# Side-chain replacements in a nanobody against an Arthrobacter SRPBCC protein

The starting design is a 115-residue nanobody, modelled with its CDR3 loop among the aromatic residues of an SRPBCC domain-containing protein from Arthrobacter and its framework against a target helix. Every structure and every effect on binding described here comes from computation, with nothing measured by experiment.

Target sequence: MTDRIHLSGRARCSPQVLWHTLVDNRAAWWPDMDFAPHPGAPLQERWMEDGVEHISRGTVLAVAPEKLLSFRWTAPDWEAHTVVSFELIPADDDGGGSGGATDVAVTESGFSGLKSGPELSEAHREGWAFHLANLIEQAEK

Starting binder sequence: EVQLVESGGGLVQTGDSLRLSCAASGSSSSSKEVAWFRQAPGKQRELVARVKGTNDTFYADFAKVRFTISRDTAKQTVYLQMSSLRPEDTAVYYCAVGDGILAYWGQGTQVTVSS

Structure prediction before any mutation:
Amino acid sequence: MTDRIHLSGRARCSPQVLWHTLVDNRAAWWPDMDFAPHPGAPLQERWMEDGVEHISRGTVLAVAPEKLLSFRWTAPDWEAHTVVSFELIPADDDGGGSGGATDVAVTESGFSGLKSGPELSEAHREGWAFHLANLIEQAEK
Amino acid sequence: EVQLVESGGGLVQTGDSLRLSCAASGSSSSSKEVAWFRQAPGKQRELVARVKGTNDTFYADFAKVRFTISRDTAKQTVYLQMSSLRPEDTAVYYCAVGDGILAYWGQGTQVTVSS
Repeated sequence: MTDRIHLSGRARCSPQVLWHTLVDNRAAWWPDMDFAPHPGAPLQERWMEDGVEHISRGTVLAVAPEKLLSFRWTAPDWEAHTVVSFELIPADDDGGGSGGATDVAVTESGFSGLKSGPELSEAHREGWAFHLANLIEQAEK
Repeated sequence: EVQLVESGGGLVQTGDSLRLSCAASGSSSSSKEVAWFRQAPGKQRELVARVKGTNDTFYADFAKVRFTISRDTAKQTVYLQMSSLRPEDTAVYYCAVGDGILAYWGQGTQVTVSS
């Protein structure tokens, strides 16, 4: 059973631009997610599918501007929380000359506390692949 | 829940064009983001292009000049028009739709570009 998801990518922008996109312009890449970017803030992801409401709830854990955002969350049929972290790391310029690059990694852990952990881990990995690409695209606009 | 079916892949020669189709069924809407990704052997899946709505588009650098994404919301179909194909474009092409944290992926369609 894999307890951890780890995906990474590189955005051709500064850490400041990527951070703004991650937390301040979140609706552009993850429109169903809502939270204020400070520790202790409540977090909610909500969407409707065929009239059925899907809700995840959690708490923002850490906010280090331009470096780290982490939160924990759960859903109604989960037995535990998982923890998600986004980490931003300045990267070497790749020769494009457009103001630097930033590596971003998303991790999620805690699936071993869930009965459906392996299935959820696989589903969330595919979701993070989609959302991470969206985050990078929006940051590079 | 959304089901996605890609079609239009195949074996072509350098310089050829192909149009890929991604047909969606189930609870699809034009407000959801639909994207094409590709995965070459031994490489990570990478974004090719995406569309939100009918005209909010994005392209990876390698695709900006040669590929066009478009959406026909009446048919619930998203297209990727690929032109001036190169051997480096050889990959399995996937379409995907985001739905909350989850994403739904098609089975993929193989594109092979010979020199």

Residues are numbered sequentially along each chain, without an antibody numbering scheme. Binder I101 sits among target W30, W73, H124 and W128. Binder E33, F37, A96, A103 and W105 surround target F130, and binder R50 forms a salt bridge with target E137 further along the helix. Binder E1, S27 and D99 meet the target strand that carries W47 and E49.

1. With D99Q, is the binder predicted to hold the target more firmly? Yes, more firmly. Binder D99 in CDR3 lies against target W47, with its negative charge close to that of target E49. Glutamine keeps the W47 contact and is neutral, so relief of repulsion is the likely benefit, even though binder E33 loses its hydrogen bond to target N134. This variant becomes the working design.

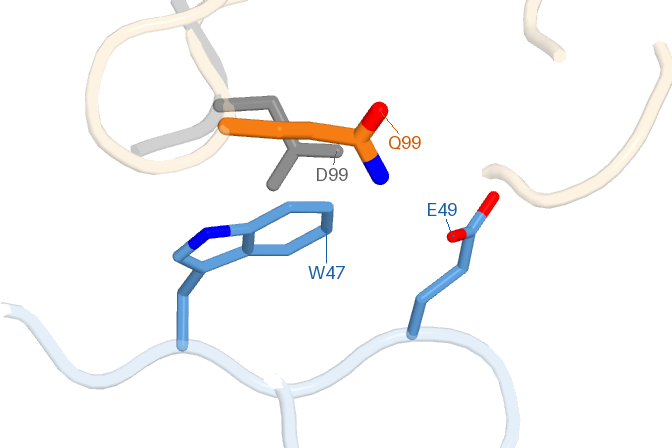
Binder D99Q beside target W47 and E49, with the old side chain in gray, the new one in orange and target residues in blue. Throughout, dashed lines are the polar contacts of just the one model drawn; some don't hold up in repeat predictions, and the text doesn't count them.

2. What happens to predicted binding when the binder carries S27N and A96M? It deteriorates sharply. In the working design, binder S27 hydrogen-bonds to target E49 and binder A96 touches target F130. The variant cannot be placed reliably on the target, so its contacts are unknown. Methionine may be too large for alanine's space, but neither replacement is tested alone. Both are dropped.

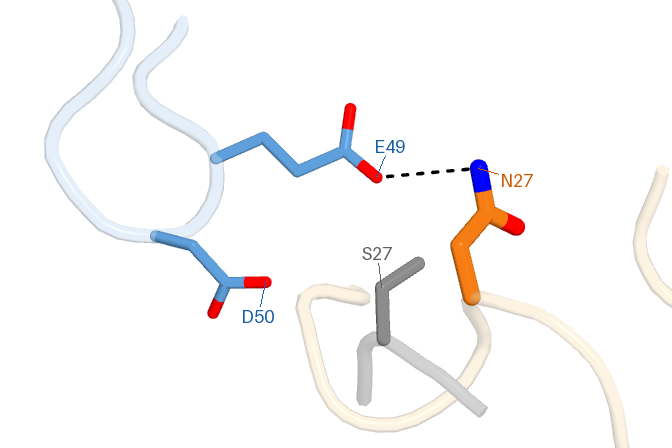
Binder S27N with target E49 and D50.

3. Do G100S and I101V reduce the binder's predicted affinity? Yes, they reduce it. Binder S100 gains hydrogen bonds to target E45 and W47 but loses glycine's backbone bond to target D32. The shorter valine at binder position 101 still touches target W30, W73 and W128, but no longer reaches H124. Poorer filling of this aromatic pocket or the lost backbone bond could be responsible. The working design stands.

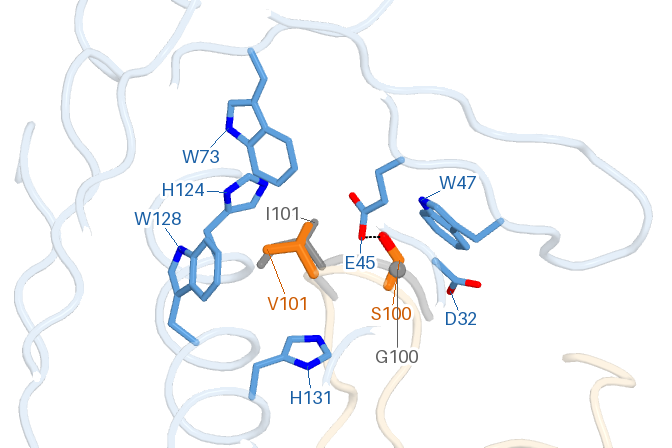
Binder G100S and I101V among target D32, E45, W47, W73, H124, W128 and H131.

4. Is the variant with G98K and G100R expected to outperform the working design? No, it is expected to bind far less well. Binder G98 only grazes target F130, while the backbone of binder G100 bonds to target D32 and H131. No dependable model of the new complex emerges. Two long, positive side chains may crowd the loop or change its shape, and the glycines stay.

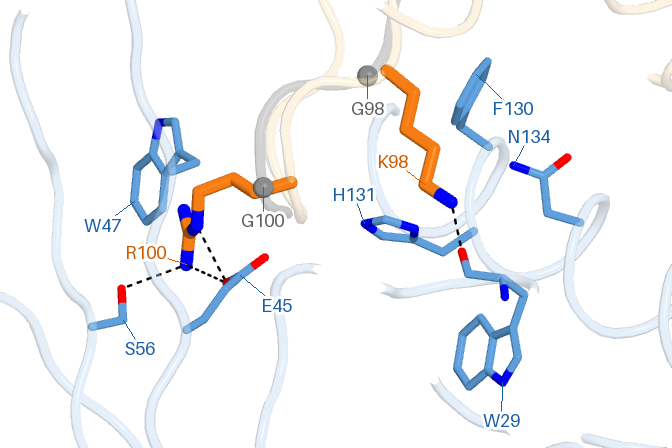
Binder G98K and G100R with target W29, E45, W47, F130, H131 and N134.

5. Would S31R and E33I give the binder a firmer modelled hold? Yes, a much firmer one. Binder position 31 makes no lasting target contact before or after. At binder position 33, glutamate touches only target F130, whereas isoleucine also meets target W29 and P31. A nonpolar side chain plausibly suits these rings better than an acid, although the pair does not isolate that effect. Binder E1, R50 and K52 also gain hydrogen bonds, and both replacements are carried forward.

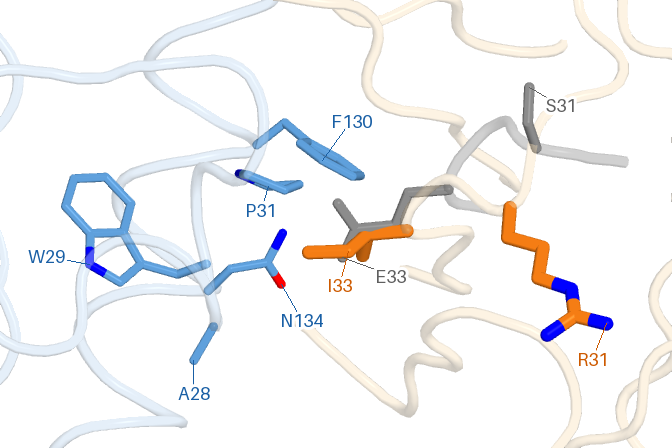
Binder S31R and E33I with target A28, W29, P31, F130 and N134.

6. How does computed binding respond to Y59N and G100Y? It weakens greatly. Neither residue at binder position 59 has a steady contact with the target. Binder Y100 rests against target E45 and W47 and keeps the backbone bond to target H131, but the one to target D32 disappears, as does binder E1's bond to target D50. The ring may disturb how the loop sits, though an indirect effect of Y59N is also possible. Neither is kept.

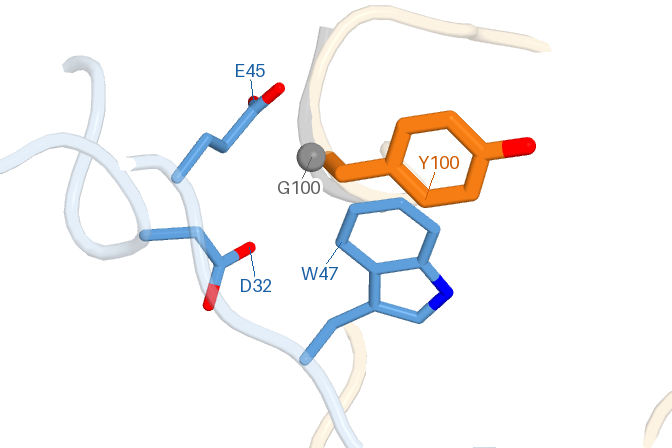
Binder G100Y with target D32, E45 and W47.

7. Do G98L and A103L lower the expected affinity? Yes, they lower it. Binder L98 makes fuller contact with target F130 than glycine does and reaches target H131, while binder L103 keeps alanine's contact with F130. Meanwhile, binder framework residues F37 and L47 lose touch with target A133 and E137, respectively. Adding both leucines may alter how this design rests on the helix, but the contacts give no clear cause. The pair is set aside.

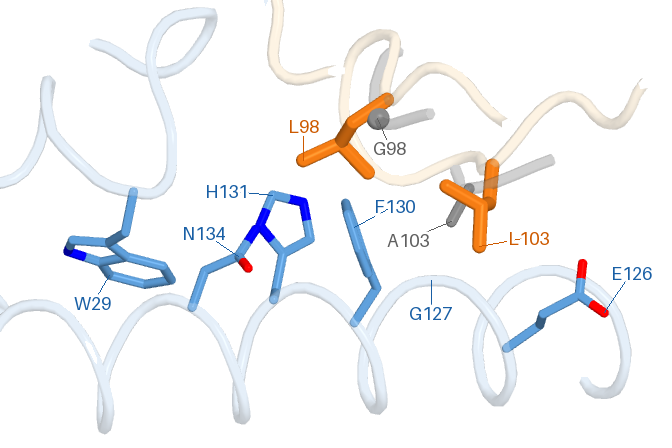
Binder G98L and A103L with target W29, E126, G127, F130, H131 and N134.

8. Is it fair to say that the variant with D56N and A103L outperforms the working design in predicted binding? Yes, it does. Binder D56 has no steady contact, whereas N56 lies against target E137, an acid that a neutral amide should approach more easily. Binder L103 extends its contact from target F130 to E126 and G127, and binder R50 gains a hydrogen bond to target N134 while losing one to Q138. Either replacement could supply the gain, and both join the working design.

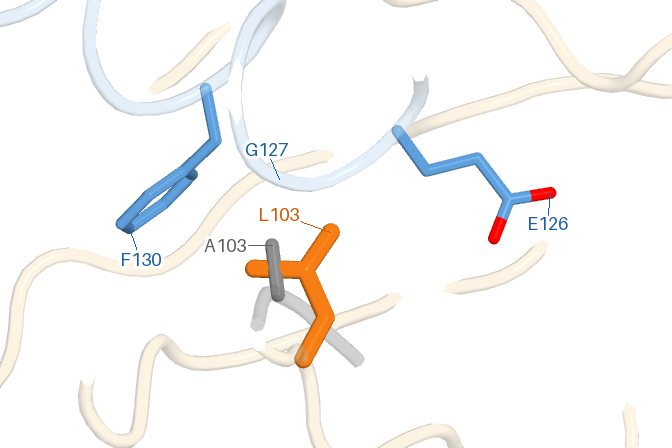
Binder A103L with target E126, G127 and F130.

9. With G100S alone, is the binder expected to hold on more firmly? No, much less firmly. Serine hydrogen-bonds to target E45 and touches target W47, but two backbone hydrogen bonds vanish: binder position 100 to target D32, and binder I101 to target E45. Even a small side chain seems to unsettle the loop's anchoring in this pose. Glycine remains.

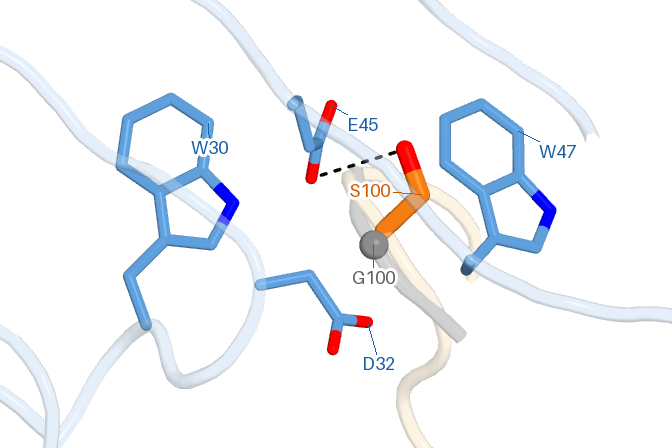
Binder G100S with target W30, D32, E45 and W47.

10. What do K52I and G98L do to modelled binding? They improve it. Binder K52 hydrogen-bonds to the backbone of target A28, whereas I52 lies against target W29, P31 and N134. Binder L98 meets target F130 and H131. The pose shifts as well: binder S27 and S28 gain bonds to target D50 and M48, respectively, and binder G100 loses its bond to target D32. Better nonpolar coverage is a plausible cause, though it cannot be separated from the shift. Both replacements are kept.

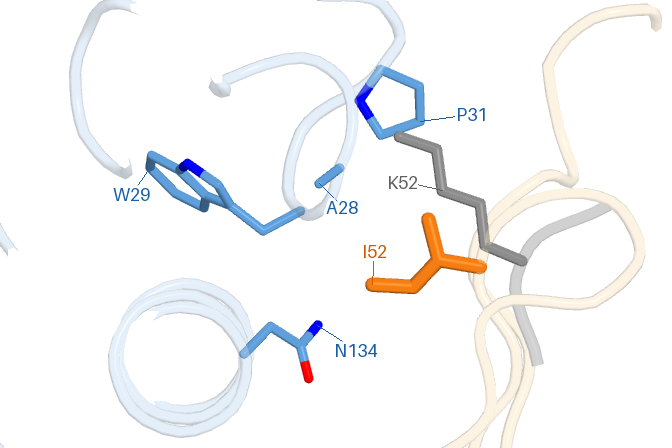
Binder K52I with target A28, W29, P31 and N134, the old binder laid onto the new pose.

11. Does I52E reduce the computed affinity? Yes, by a wide margin. Glutamate gives up isoleucine's contacts with target W29, P31 and N134 and merely brushes target A27. In CDR1, binder S28 loses its contacts with target M48 and E49, and binder R31 its salt bridge to E49. This single replacement suggests that the largely nonpolar patch suits a hydrocarbon side chain much better than an acid, which favors water. I52 stays.

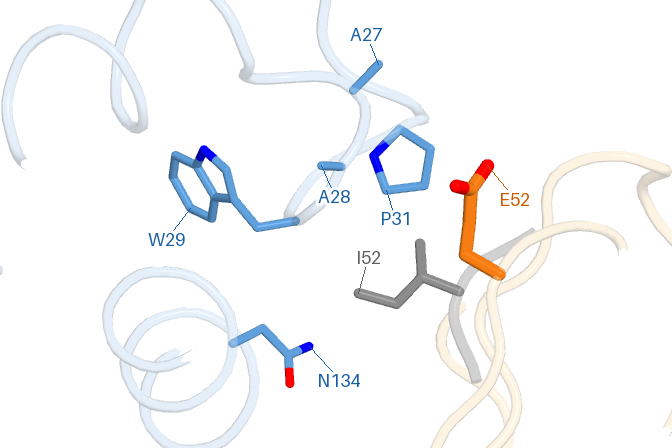
Binder I52E with target A27, A28, W29, P31 and N134.

12. Is a binder with R50I and I52Y predicted to outperform the working design? No, it falls far short. Binder R50 touches target F130, hydrogen-bonds to N134 and forms a salt bridge with E137, while binder I52 covers target W29 and P31. The variant has no trustworthy placement to compare. Isoleucine cannot make arginine's polar bonds and tyrosine may be too bulky, but both explanations are inferences. The working design is unchanged.

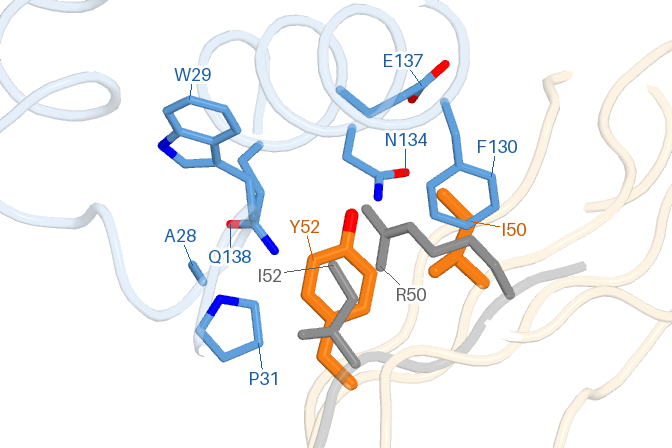
Binder R50I and I52Y with target W29, P31, F130, N134, E137 and Q138.

13. Would G26K and R50L tighten the binder's predicted grip? No, they loosen it considerably. Binder K26 lies against target E49 and D50, where glycine hardly reaches D50. Binder L50 retains the contact with target F130 and removes a positive charge near target K141, but forfeits the bonds to target N134 and E137. That loss is a likely cost, although G26K may contribute. Neither replacement goes forward.

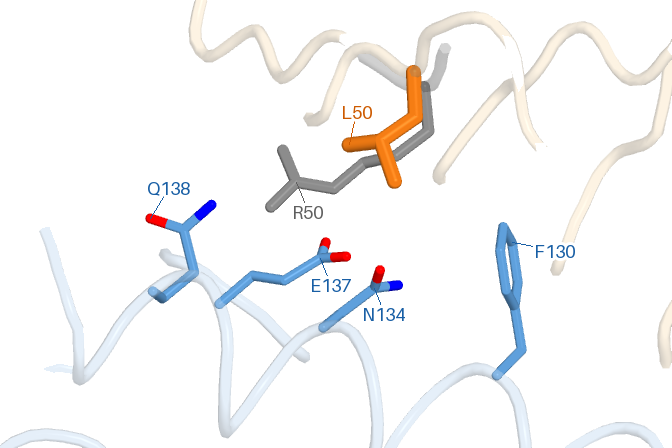
Binder R50L with target F130, N134, E137 and Q138.

14. What happens to expected binding with L103K? It deteriorates. Lysine touches target E126 and F130 as leucine does, but no salt bridge to E126 appears. Binder L47 and R50 also lose their contacts with target F130. An unpaired charge probably suits the surroundings of this ring less well than leucine, which is retained.

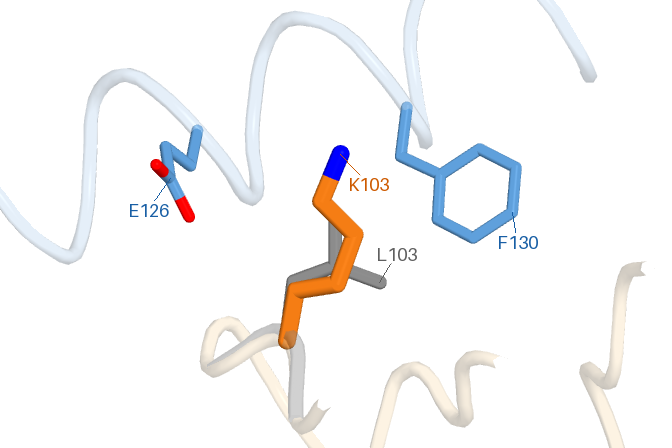
Binder L103K with target E126 and F130.

15. Does G100S reduce the predicted affinity of the current working design? No, it leaves it about as it is. Serine again bonds to target E45, touches target W47 and keeps the backbone bond to target H131. Unlike in round 9, binder G100 has no bond to target D32 to lose, which may explain why the same replacement is now tolerated. With no clear gain, the working design keeps glycine.

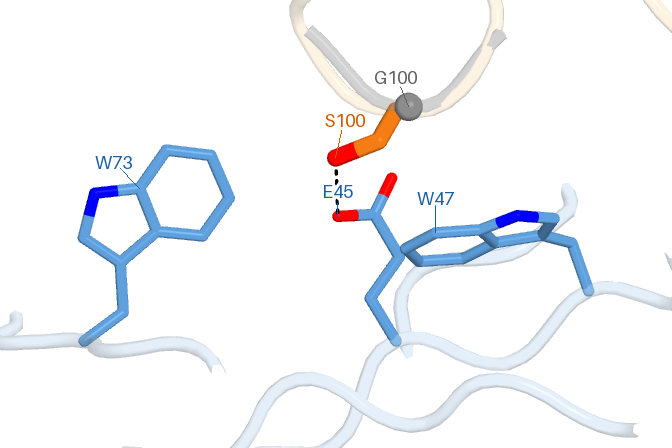
Binder G100S with target E45, W47 and W73.

16. Does the variant with I33T and I52R surpass the working design in computed binding? No, it does far worse. Binder T33 keeps the contact with target F130 but loses P31. Binder R52 still touches target W29 and hydrogen-bonds to target Q138 and the A28 backbone, yet it loses P31 and N134 and brings a positive charge near target K141. Thinner nonpolar packing and repulsion probably outweigh the new bonds. Both isoleucines stay.

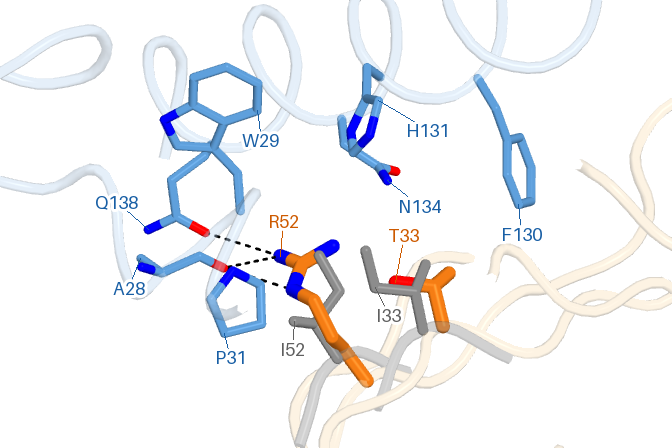
Binder I33T and I52R with target A28, W29, P31, F130, N134 and Q138.

The best design overall is the one from round 10, which carries S31R, E33I, K52I, D56N, G98L, D99Q and A103L. It is predicted to bind far better than the starting design, and its interface is modelled with confidence.

Final binder sequence: EVQLVESGGGLVQTGDSLRLSCAASGSSSSRKIVAWFRQAPGKQRELVARVIGTNNTFYADFAKVRFTISRDTAKQTVYLQMSSLRPEDTAVYYCAVLQGILLYWGQGTQVTVSS

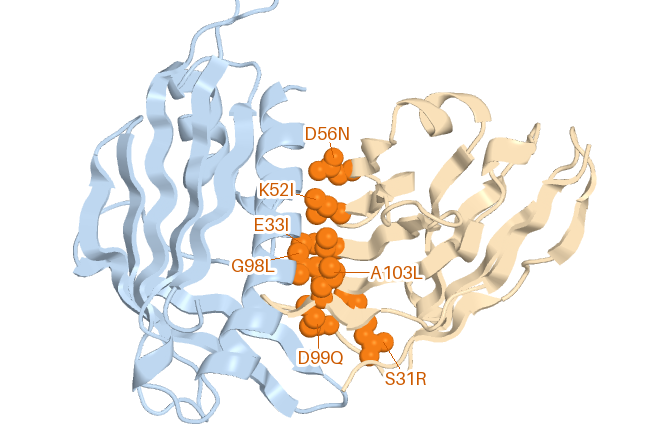
The whole final complex, with the target in pale blue, the binder in pale orange and the side chains that differ from the start as orange spheres.

The predictions favor a binder that covers target W29, P31 and F130 with branched nonpolar side chains, here binder I33, I52, L98 and L103. Single replacements support I52 over glutamate and L103 over lysine, while the evidence for I33 and L98 comes only from pairs. Context matters, since the two leucines fare worse when introduced together, yet each later enters with another partner.

Around this patch, the models favor arginine at binder position 50, bonding to target N134 and E137, and neutral amides near the target's acids: binder Q99 by E49 and, less certainly, binder N56 by E137. In CDR3 they favor keeping binder I101 against target W73, H124 and W128. Glycine is the safest residue at binder position 100, with serine tolerated only in the shifted pose. They argue against charges at binder positions 52 and 103, an acid at 99, polar residues at 33, nonpolar substitutes for R50 and bulky side chains at 100, although the last three cautions rest on paired replacements.